The target was D-alanine--poly(phosphoribitol) ligase subunit 2 from Chloroflexota, or possibly one domain of it. Its site was a hydrophobic patch on helices and neighbouring loops, with a mostly acidic rim.

Target sequence: MSDWNATRDTIRDFLLTKLIRNPRLKLGDTDPLITGGLIDSFSLVEVQLFIEEKYGFRPADIDMTVETMDTLKQMVDYVEANRPQ

The starting design was a 94-residue minibinder: SIYEDRLIRIAINNIENLFRQLEHIAESGDLKEYLENGEFEKLIKQAGSMIKRLKKEEKETDDKEKKEKFEALQILLDIFLKKVKKYEEIAKNQ

Computed backbone of the complex, before any changes:
């Protein structure tokens, strides 16, 4: 909510530097990540581990799917909805 | 490793979702629309990418039980691919 942009910037940096490995890529909030071929669905393991380490909660395995996590916005919305206060 | 365990669990969930998506397409009665929208091509590409990644993980792990799980997941995806291609062929003949 109040930290949405900070969370977006943090997850975007992680995606660009650790998964996509192209920090110069202009990644929009709604660009398709998995269905657009930038990462594969198994990269969601690394997303799950990052969220757990960074935000202190473990995303449910059932939520780590293309339908739920195909865009930066979806990832950020998920984190903001589930993170501890 | 915790990475491999989570990868296997997430792989199972994603493969189940692929099968559910295909069941939805089959039950819709609108196979030609899915063909024209490129949905079969998307499913084939997703499954192919998953198989490629599972082959890599199978080669890299030294845990026999995990090698067997990675191989089993590849077999499930091969089954999925055969079903998708069957429905794609049916759609082309409508």
């Amino acid at each position: 909510m109040s930290d949405w942009n900070a969370t977006r910037d943090t997850i975007r940096d992680f995606l660009l530097t650790k998964l996509i490995r192209n920090p110069r890529l202009k990644l929009g909030d709604t660009d398709p990540l998995i269905t657009g071929g930038l990462i594969d669905s198994f990269s969601l393991v690394e997303v799950q581990l990052f969220i757990e380490e960074k935000y202190g909660f473990r995303p449910a395995d059932i939520d780590m799917t293309v339908e739920t996590m195909d865009t930066l916005k979806q990832m950020v919305d998920y984190v903001e909805a589930n993170r501890p206060q | 490793s915790i990475y491999e365990d989570r990868l296997i669990r997430i792989a199972i969930n994603n493969i189940e979702n692929l099968f559910r998506q295909l069941e939805h397409i089959a039950e819709s009665g609108d196979l030609k629309e899915y063909l024209e929208n490129g949905e079969f091509e998307k499913l084939i590409k997703q499954a192919g990418s998953m198989i490629k990644r599972l082959k890599k993980e199978e080669k890299e792990t030294d845990d026999k039980e995990k090698k067997e799980k990675f191989e089993a997941l590849q077999i499930l995806l091969d089954i999925f691919l055969k079903k998708v291609k069957k429905y794609e062929e049916i759609a082309k003949n409508q």

On the binder's first helix, L7, I10 and A11 covered a patch formed by target F42, V45 and M64, while R6 and R9 made salt bridges with target E52 and D61. From the third helix, M50, R53 and L54 closed around target F42. All structures and binding effects here were model predictions, and experiments might show something different.

## Design 1: L7F+A11W

In the L7F+A11W variant, the binder's predicted hold on the target was weaker than at the start. Binder L7 had rested against target F42 and V45, and A11 against F42. The variant could not be placed reliably, so its contacts were unknown, but two added aromatics may have crowded target F42.

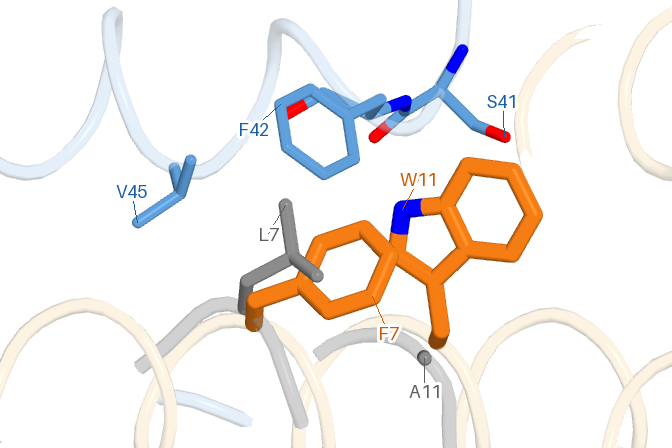
L7F+A11W is shown with old side chains in gray, new ones in orange, and target S41, F42 and V45 in blue. Each close-up shows one of several predicted models, with close polar atoms joined by dashes; only those that persist from model to model count as bonds in the text.

## Design 2: Y3F+N14Y+R53M

With Y3F+N14Y+R53M, predicted binding was greatly diminished, and no dependable pose emerged. Binder Y3 had touched target V45 and E46, N14 had hydrogen-bonded to the target backbone at M64, and R53 had paired with target D40. Replacing both the small amide and the positive charge plausibly removed two polar anchors. The starting design stayed.

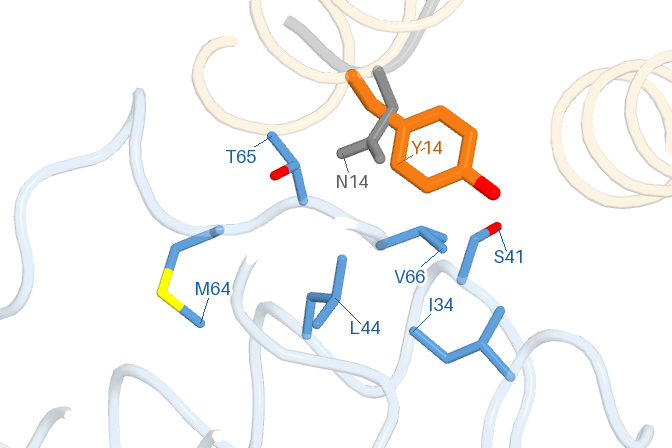
N14Y is shown with target S41, M64, T65 and V66.

## Design 3: Y3R+N17I

Modelled in complex with the target, Y3R+N17I was seemingly a far stronger binder. Where tyrosine had only leaned on target V45 and E46, R3 formed a salt bridge with E46 and lay against L49. Binder N17 had grazed the target loop, whereas I17 packed against its T65, V66 and E67. Binder I10 also gained target L44, and N14 gained target S41 and T65. Charge pairing, closer packing or both could explain the gain. This became the best design so far.

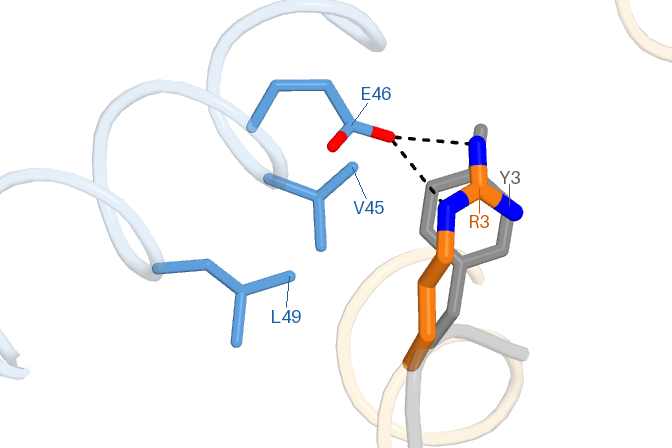
Y3R is shown with target V45, E46 and L49.

## Design 4: R6Q+N14D+R20K

The predicted grip of R6Q+N14D+R20K was much looser than that of design 3, and its placement was uncertain. Binder R6 and R20 had formed salt bridges with target E52 and E67, and N14 had hydrogen-bonded to the target backbone at M64 and V66. Glutamine lacks arginine's charge and aspartate lacks asparagine's hydrogen-bond donor, so either loss could have mattered.

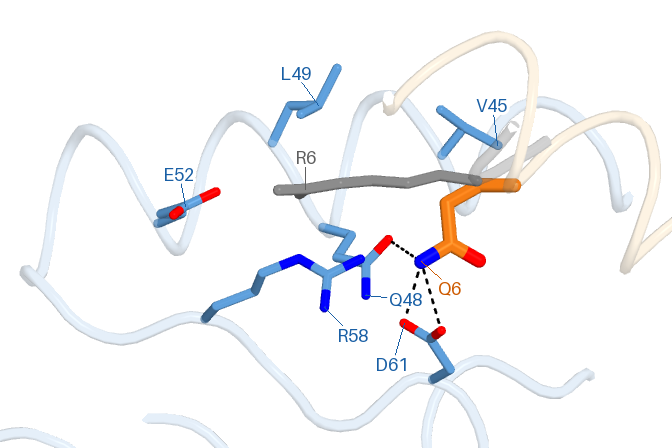
R6Q is shown with target Q48, L49, E52 and R58.

## Design 5: L7F+I10N+N14S

Under L7F+I10N+N14S, predicted affinity went down sharply, leaving no trustworthy pose. Binder I10 had sat among target L44, V45 and M64, a hydrophobic setting probably ill suited to asparagine. Serine may also have been too short to keep N14's bonds to the target backbone.

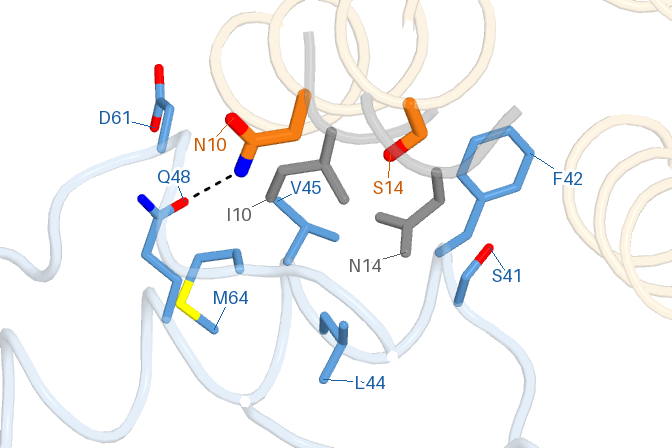
I10N+N14S is shown with target S41, L44, V45 and M64.

## Design 6: I10Y+Q46L

Carrying I10Y+Q46L, the binder was impaired in predicted binding relative to design 3. Y10 hydrogen-bonded to the backbone of target S41 and touched F42 and V45, but gave up L44 and M64. Binder N14 lost its bond to target M64, suggesting that the ring disturbed its neighbour. Binder position 46 only skimmed the target with either side chain.

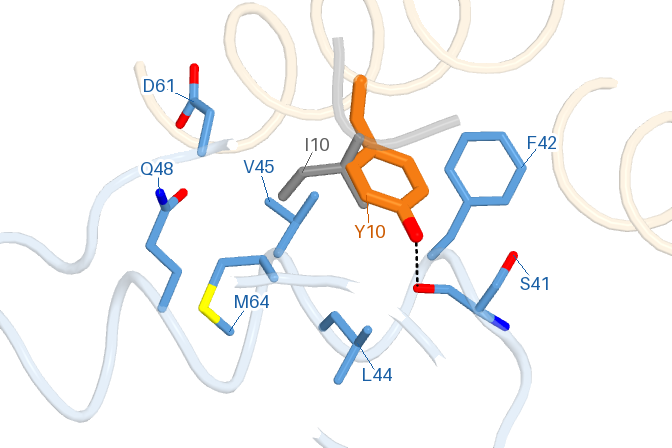
I10Y is shown with target S41, F42, L44, V45 and M64.

## Design 7: N13I+K42I+A72E

In the N13I+K42I+A72E variant, the modelled hold on the target was stronger. Two glancing contacts became real packing: binder I13 against target D61 and I62, and binder I42 against target T35. Binder position 72 had no lasting contact before or after, so the isoleucines were the likelier contributors. Although I17 lost target V66, this became the best design so far, with all three substitutions carried forward.

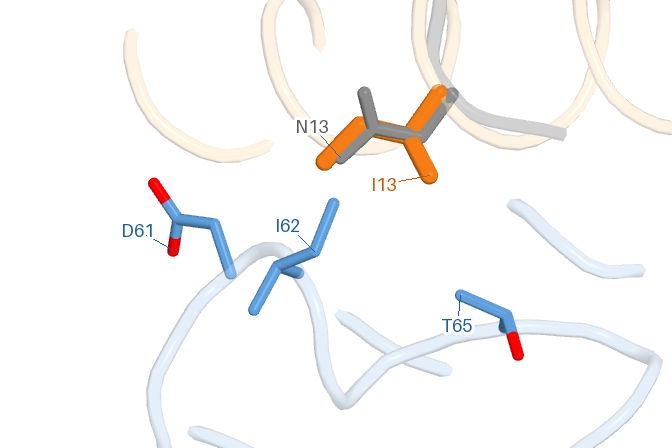
N13I is shown with target D61, I62 and T65.

## Design 8: R6Q+L7F+I10L

With R6Q+L7F+I10L, computed binding was greatly diminished compared with design 7. Binder Q6 kept a hydrogen bond to target Q48 but lost the salt bridge to E52 and the packing against L49 and R58. Binder F7 and L10 added contacts with target V45 and D61, respectively, so touching more residues did not guarantee a better fit.

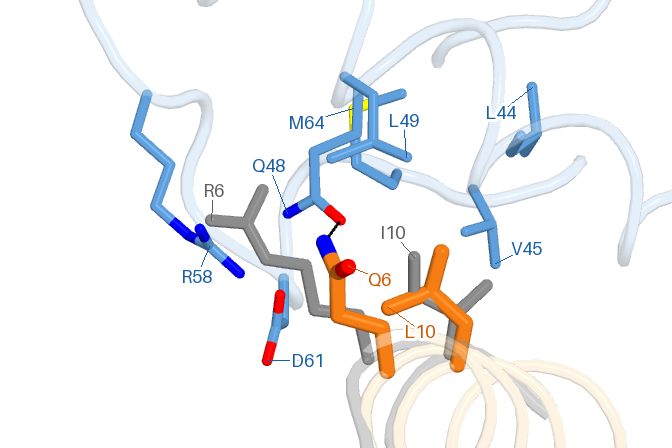
R6Q+I10L is shown with target L44, V45, Q48, L49 and M64.

## Design 9: R6F+I13V+Q21M

Modelled with the target, R6F+I13V+Q21M appeared to be a far weaker binder. F6 still lay against target L49 and R58 but could not replace arginine's polar bonds to Q48 and E52. The shorter V13 lost target D61 and I62, and M21 made no lasting contact. The losses at binder positions 6 and 13 may both have counted.

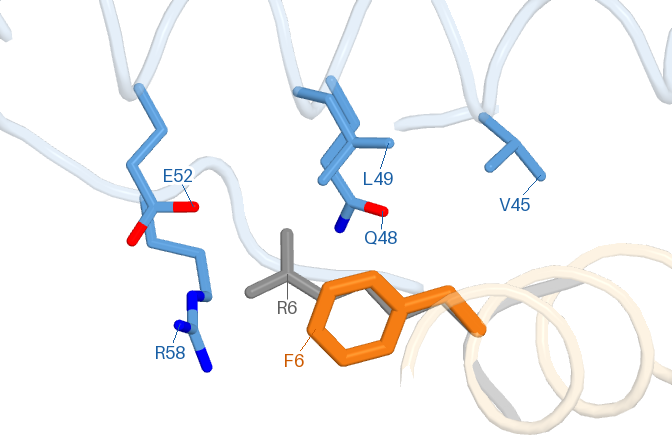
R6F is shown with target Q48, L49, E52 and R58.

## Design 10: R9E+I13R+L54A

The predicted grip of R9E+I13R+L54A was about as tight as before. Binder position 9 lost its salt bridge to target D61, R13 kept contact with target I62, and A54 only brushed target F42. A new salt bridge between binder R53 and target E46 may have offset the losses. Design 7 remained the best design so far.

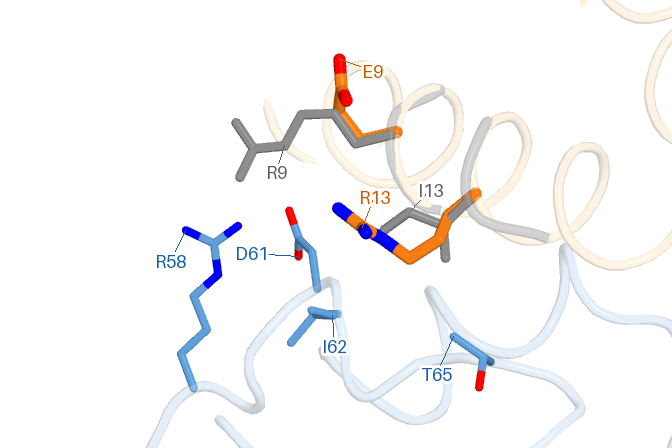
R9E+I13R is shown with target R58, D61, I62 and T65.

## Design 11: R3H+I10F+I13V

Under R3H+I10F+I13V, expected affinity fell steeply. H3 reached target E46 with a hydrogen bond in place of a salt bridge, while V13 kept isoleucine's partners. F10 spread onto target S41 and F42, and binder N14 lost target S41, T65 and its bond to V66. As with tyrosine, a ring at position 10 seemed to displace N14.

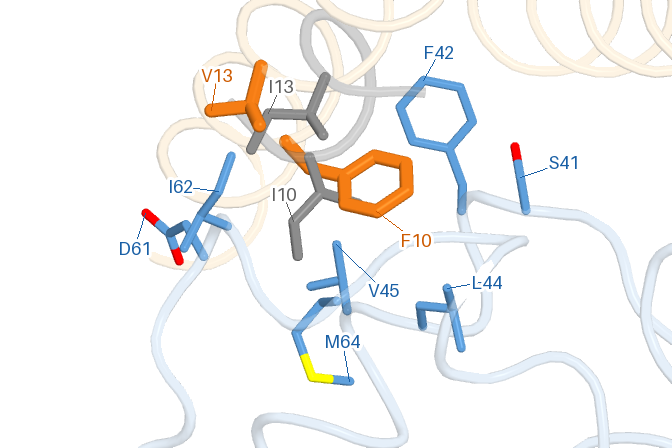
I10F+I13V is shown with target S41, F42, D61, I62 and M64.

## Design 12: L7I+I10V+Q21I

Carrying L7I+I10V+Q21I, the binder was severely impaired in predicted binding. I7 touched target V45 instead of F42, V10 no longer reached target L44, and I21 found no steady partner. Binder R6 and R53 gained contacts, but these apparently could not make up for poorer packing at the centre.

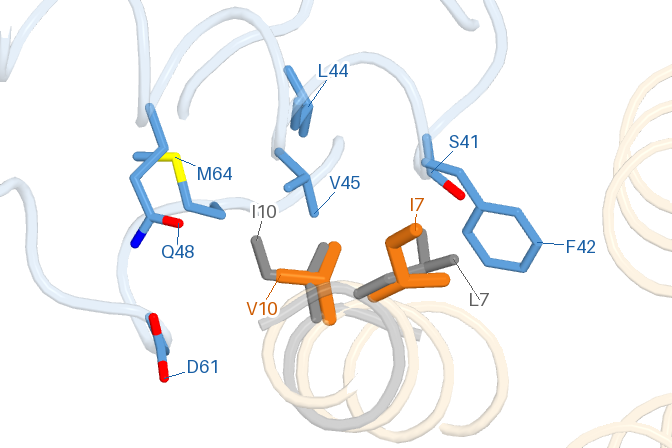
L7I+I10V is shown with target F42, L44, V45 and M64.

## Design 13: I10K+Q21R+L54F

In the I10K+Q21R+L54F variant, the computed hold on the target was far weaker, and the complex could not be modelled with confidence. Lysine would have put a charge where binder I10 met target L44, V45 and M64. Burying a charge is costly, making this a likely cause, though it was not tested alone.

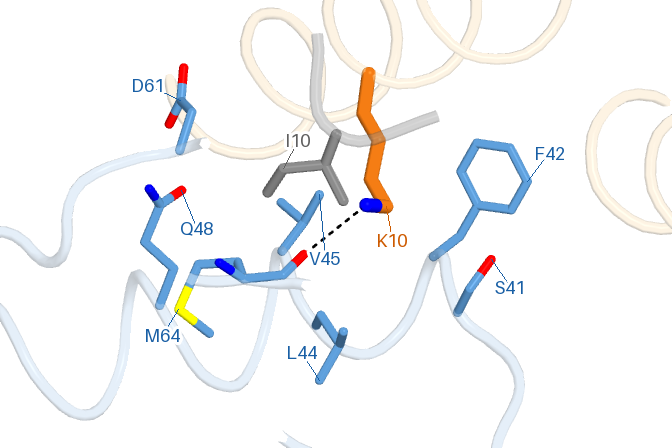
I10K is shown with target L44, V45 and M64.

## Design 14: A11G+L54E

With A11G+L54E, predicted binding was diminished. Both original side chains had lain against target F42. G11 hardly reached it, and E54 kept the contact but brought a charge beside the ring. Poorer hydrophobic cover, or glycine's tendency to loosen helices, could have been responsible.

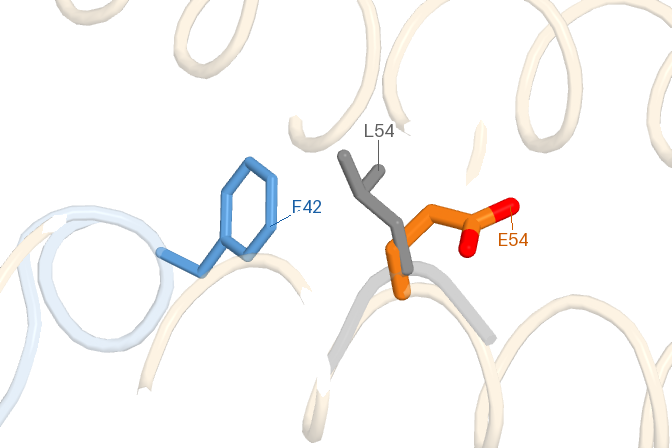
L54E is shown with target F42.

## Design 15: L7M+I13R

Modelled with the target, L7M+I13R was seemingly a much weaker binder, without a reliable pose. Binder L7 had contacted target F42, and I13 target D61 and I62. Since R13 had been tolerated in design 10 and methionine resembles leucine, the contacts did not explain so large a drop.

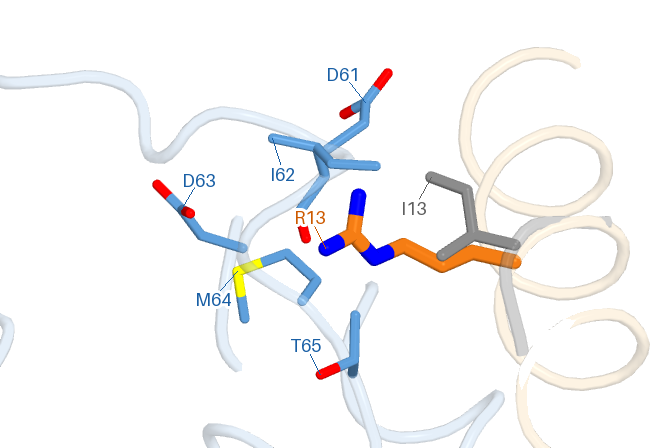
I13R, overlaid on the earlier design's pose, is shown with target D61, I62 and T65.

## Design 16: I10Y+I13R+L54Y

The expected grip of I10Y+I13R+L54Y was far looser than before, and its position on the target was unresolved. Tyrosines replaced aliphatic side chains facing target L44, V45 and M64 at one spot and F42 at another. Y10 may have fitted poorly, as suspected in design 6, but its share could not be separated.

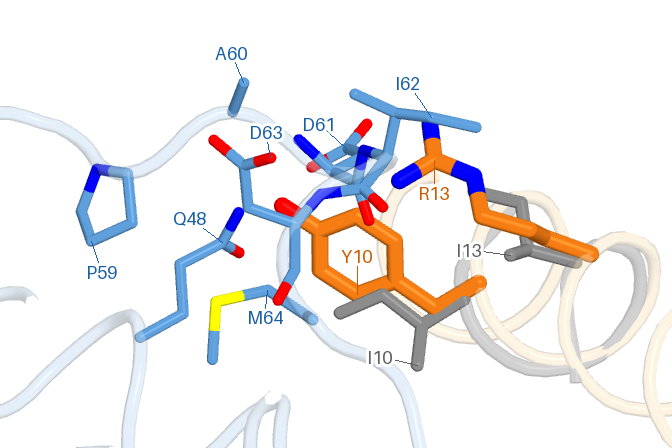
I10Y+I13R, overlaid on the earlier design's pose, is shown with target Q48, D61, I62 and M64.

## Design 17: R9L+I13L+L54F

Under R9L+I13L+L54F, predicted affinity went down markedly. L9 touched target D61 without a salt bridge, L13 only grazed target D61, I62 and T65, and F54 stayed against target F42. The same salt bridge had been lost at little net cost in design 10, pointing tentatively to side-chain shape at binder position 13 or 54.

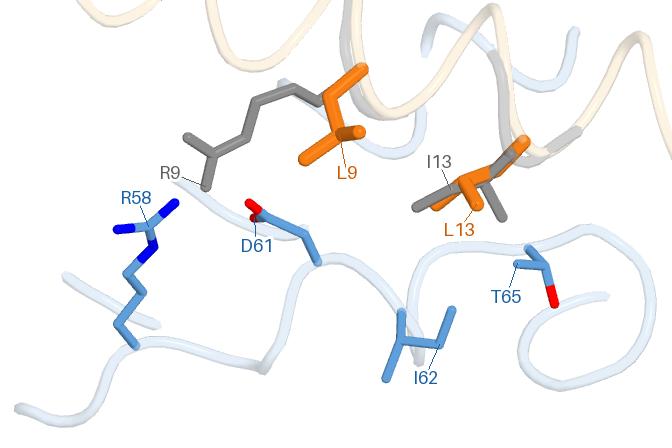
R9L+I13L is shown with target R58, D61, I62 and T65.

## Design 18: L7M+R9K+L54A

Carrying L7M+R9K+L54A, the binder was improved in predicted binding over design 7. M7 reached target V45 as well as F42. K9 gave up the salt bridge to target D61 but also avoided the like charge of R58. A54 drew back from target F42, while binder L73 gained contact with that ring. The smaller alanine may have allowed repacking, which could explain why M7 fared differently here than in design 15. All three substitutions were carried forward.

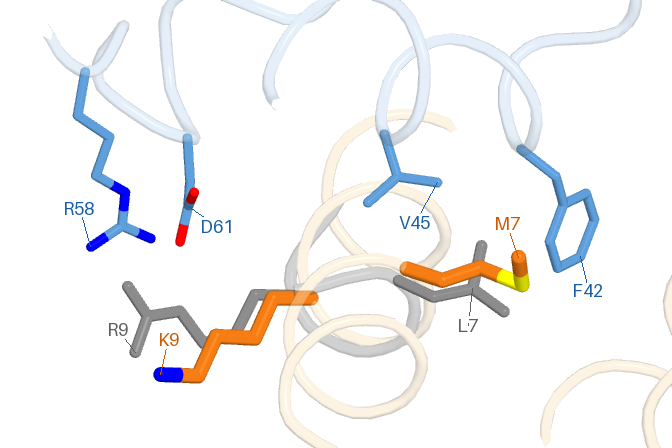
L7M+R9K is shown with target F42, V45, R58 and D61.

## Design 19: S49A+D63S+E89K

In the S49A+D63S+E89K variant, the predicted hold on the target was essentially unchanged. Binder position 49 only brushed target D40 with either side chain, and binder positions 63 and 89 had no lasting target contact, consistent with the neutral result. These substitutions were not kept.

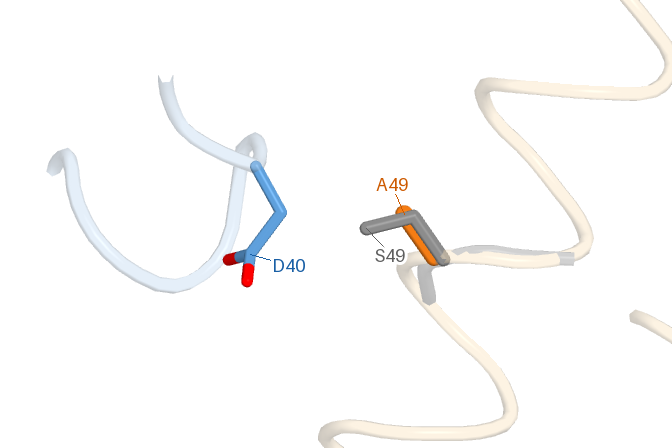
S49A is shown with target D40.

## The final design and what the predictions favoured

Design 18 was the best overall, with a confidently modelled interface and far better predicted binding than the start. It carried Y3R+L7M+R9K+N13I+N17I+K42I+L54A+A72E.

Final sequence: SIREDRMIKIAIINIEILFRQLEHIAESGDLKEYLENGEFEILIKQAGSMIKRAKKEEKETDDKEKKEKFEELQILLDIFLKKVKKYEEIAKNQ

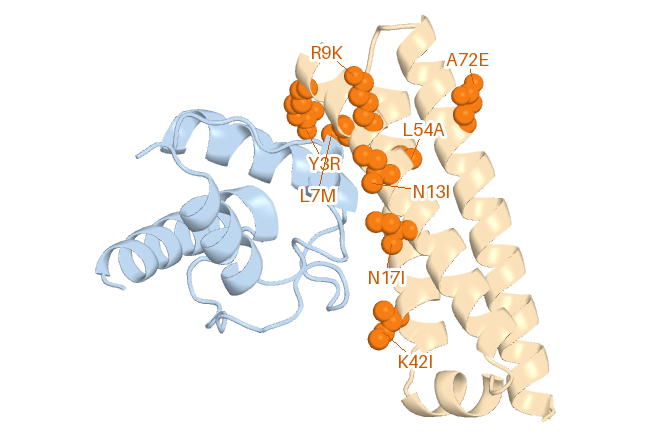
The final complex is shown with the target in pale blue, the binder in pale orange, and side chains that differ from the start as orange spheres.

Because substitutions always came in groups, preferences at single positions were inferences. At the centre, the predictions favoured a close, nonaromatic fit from the first helix: I10 against target L44, V45 and M64, with A11 and either leucine or methionine at position 7 against target F42. Methionine came out ahead only alongside K9 and A54. Binder M50, R53, F70 and L73 completed the enclosure of target F42.

Along the target loop, they favoured binder N14 for its hydrogen bonds to the backbone of target M64 and V66, supported by isoleucines at binder positions 13, 17 and 42. At the acidic rim, they favoured arginines at binder positions 3, 6 and 53, paired with target E46, E52 and D40, respectively. The salt bridge from binder position 9 appeared dispensable.

The predictions argued against aromatics at binder positions 7, 10, 11 and 54, and against polar or charged side chains at position 10. Every design that replaced binder R6, I10 or N14, even conservatively, was predicted to bind less well.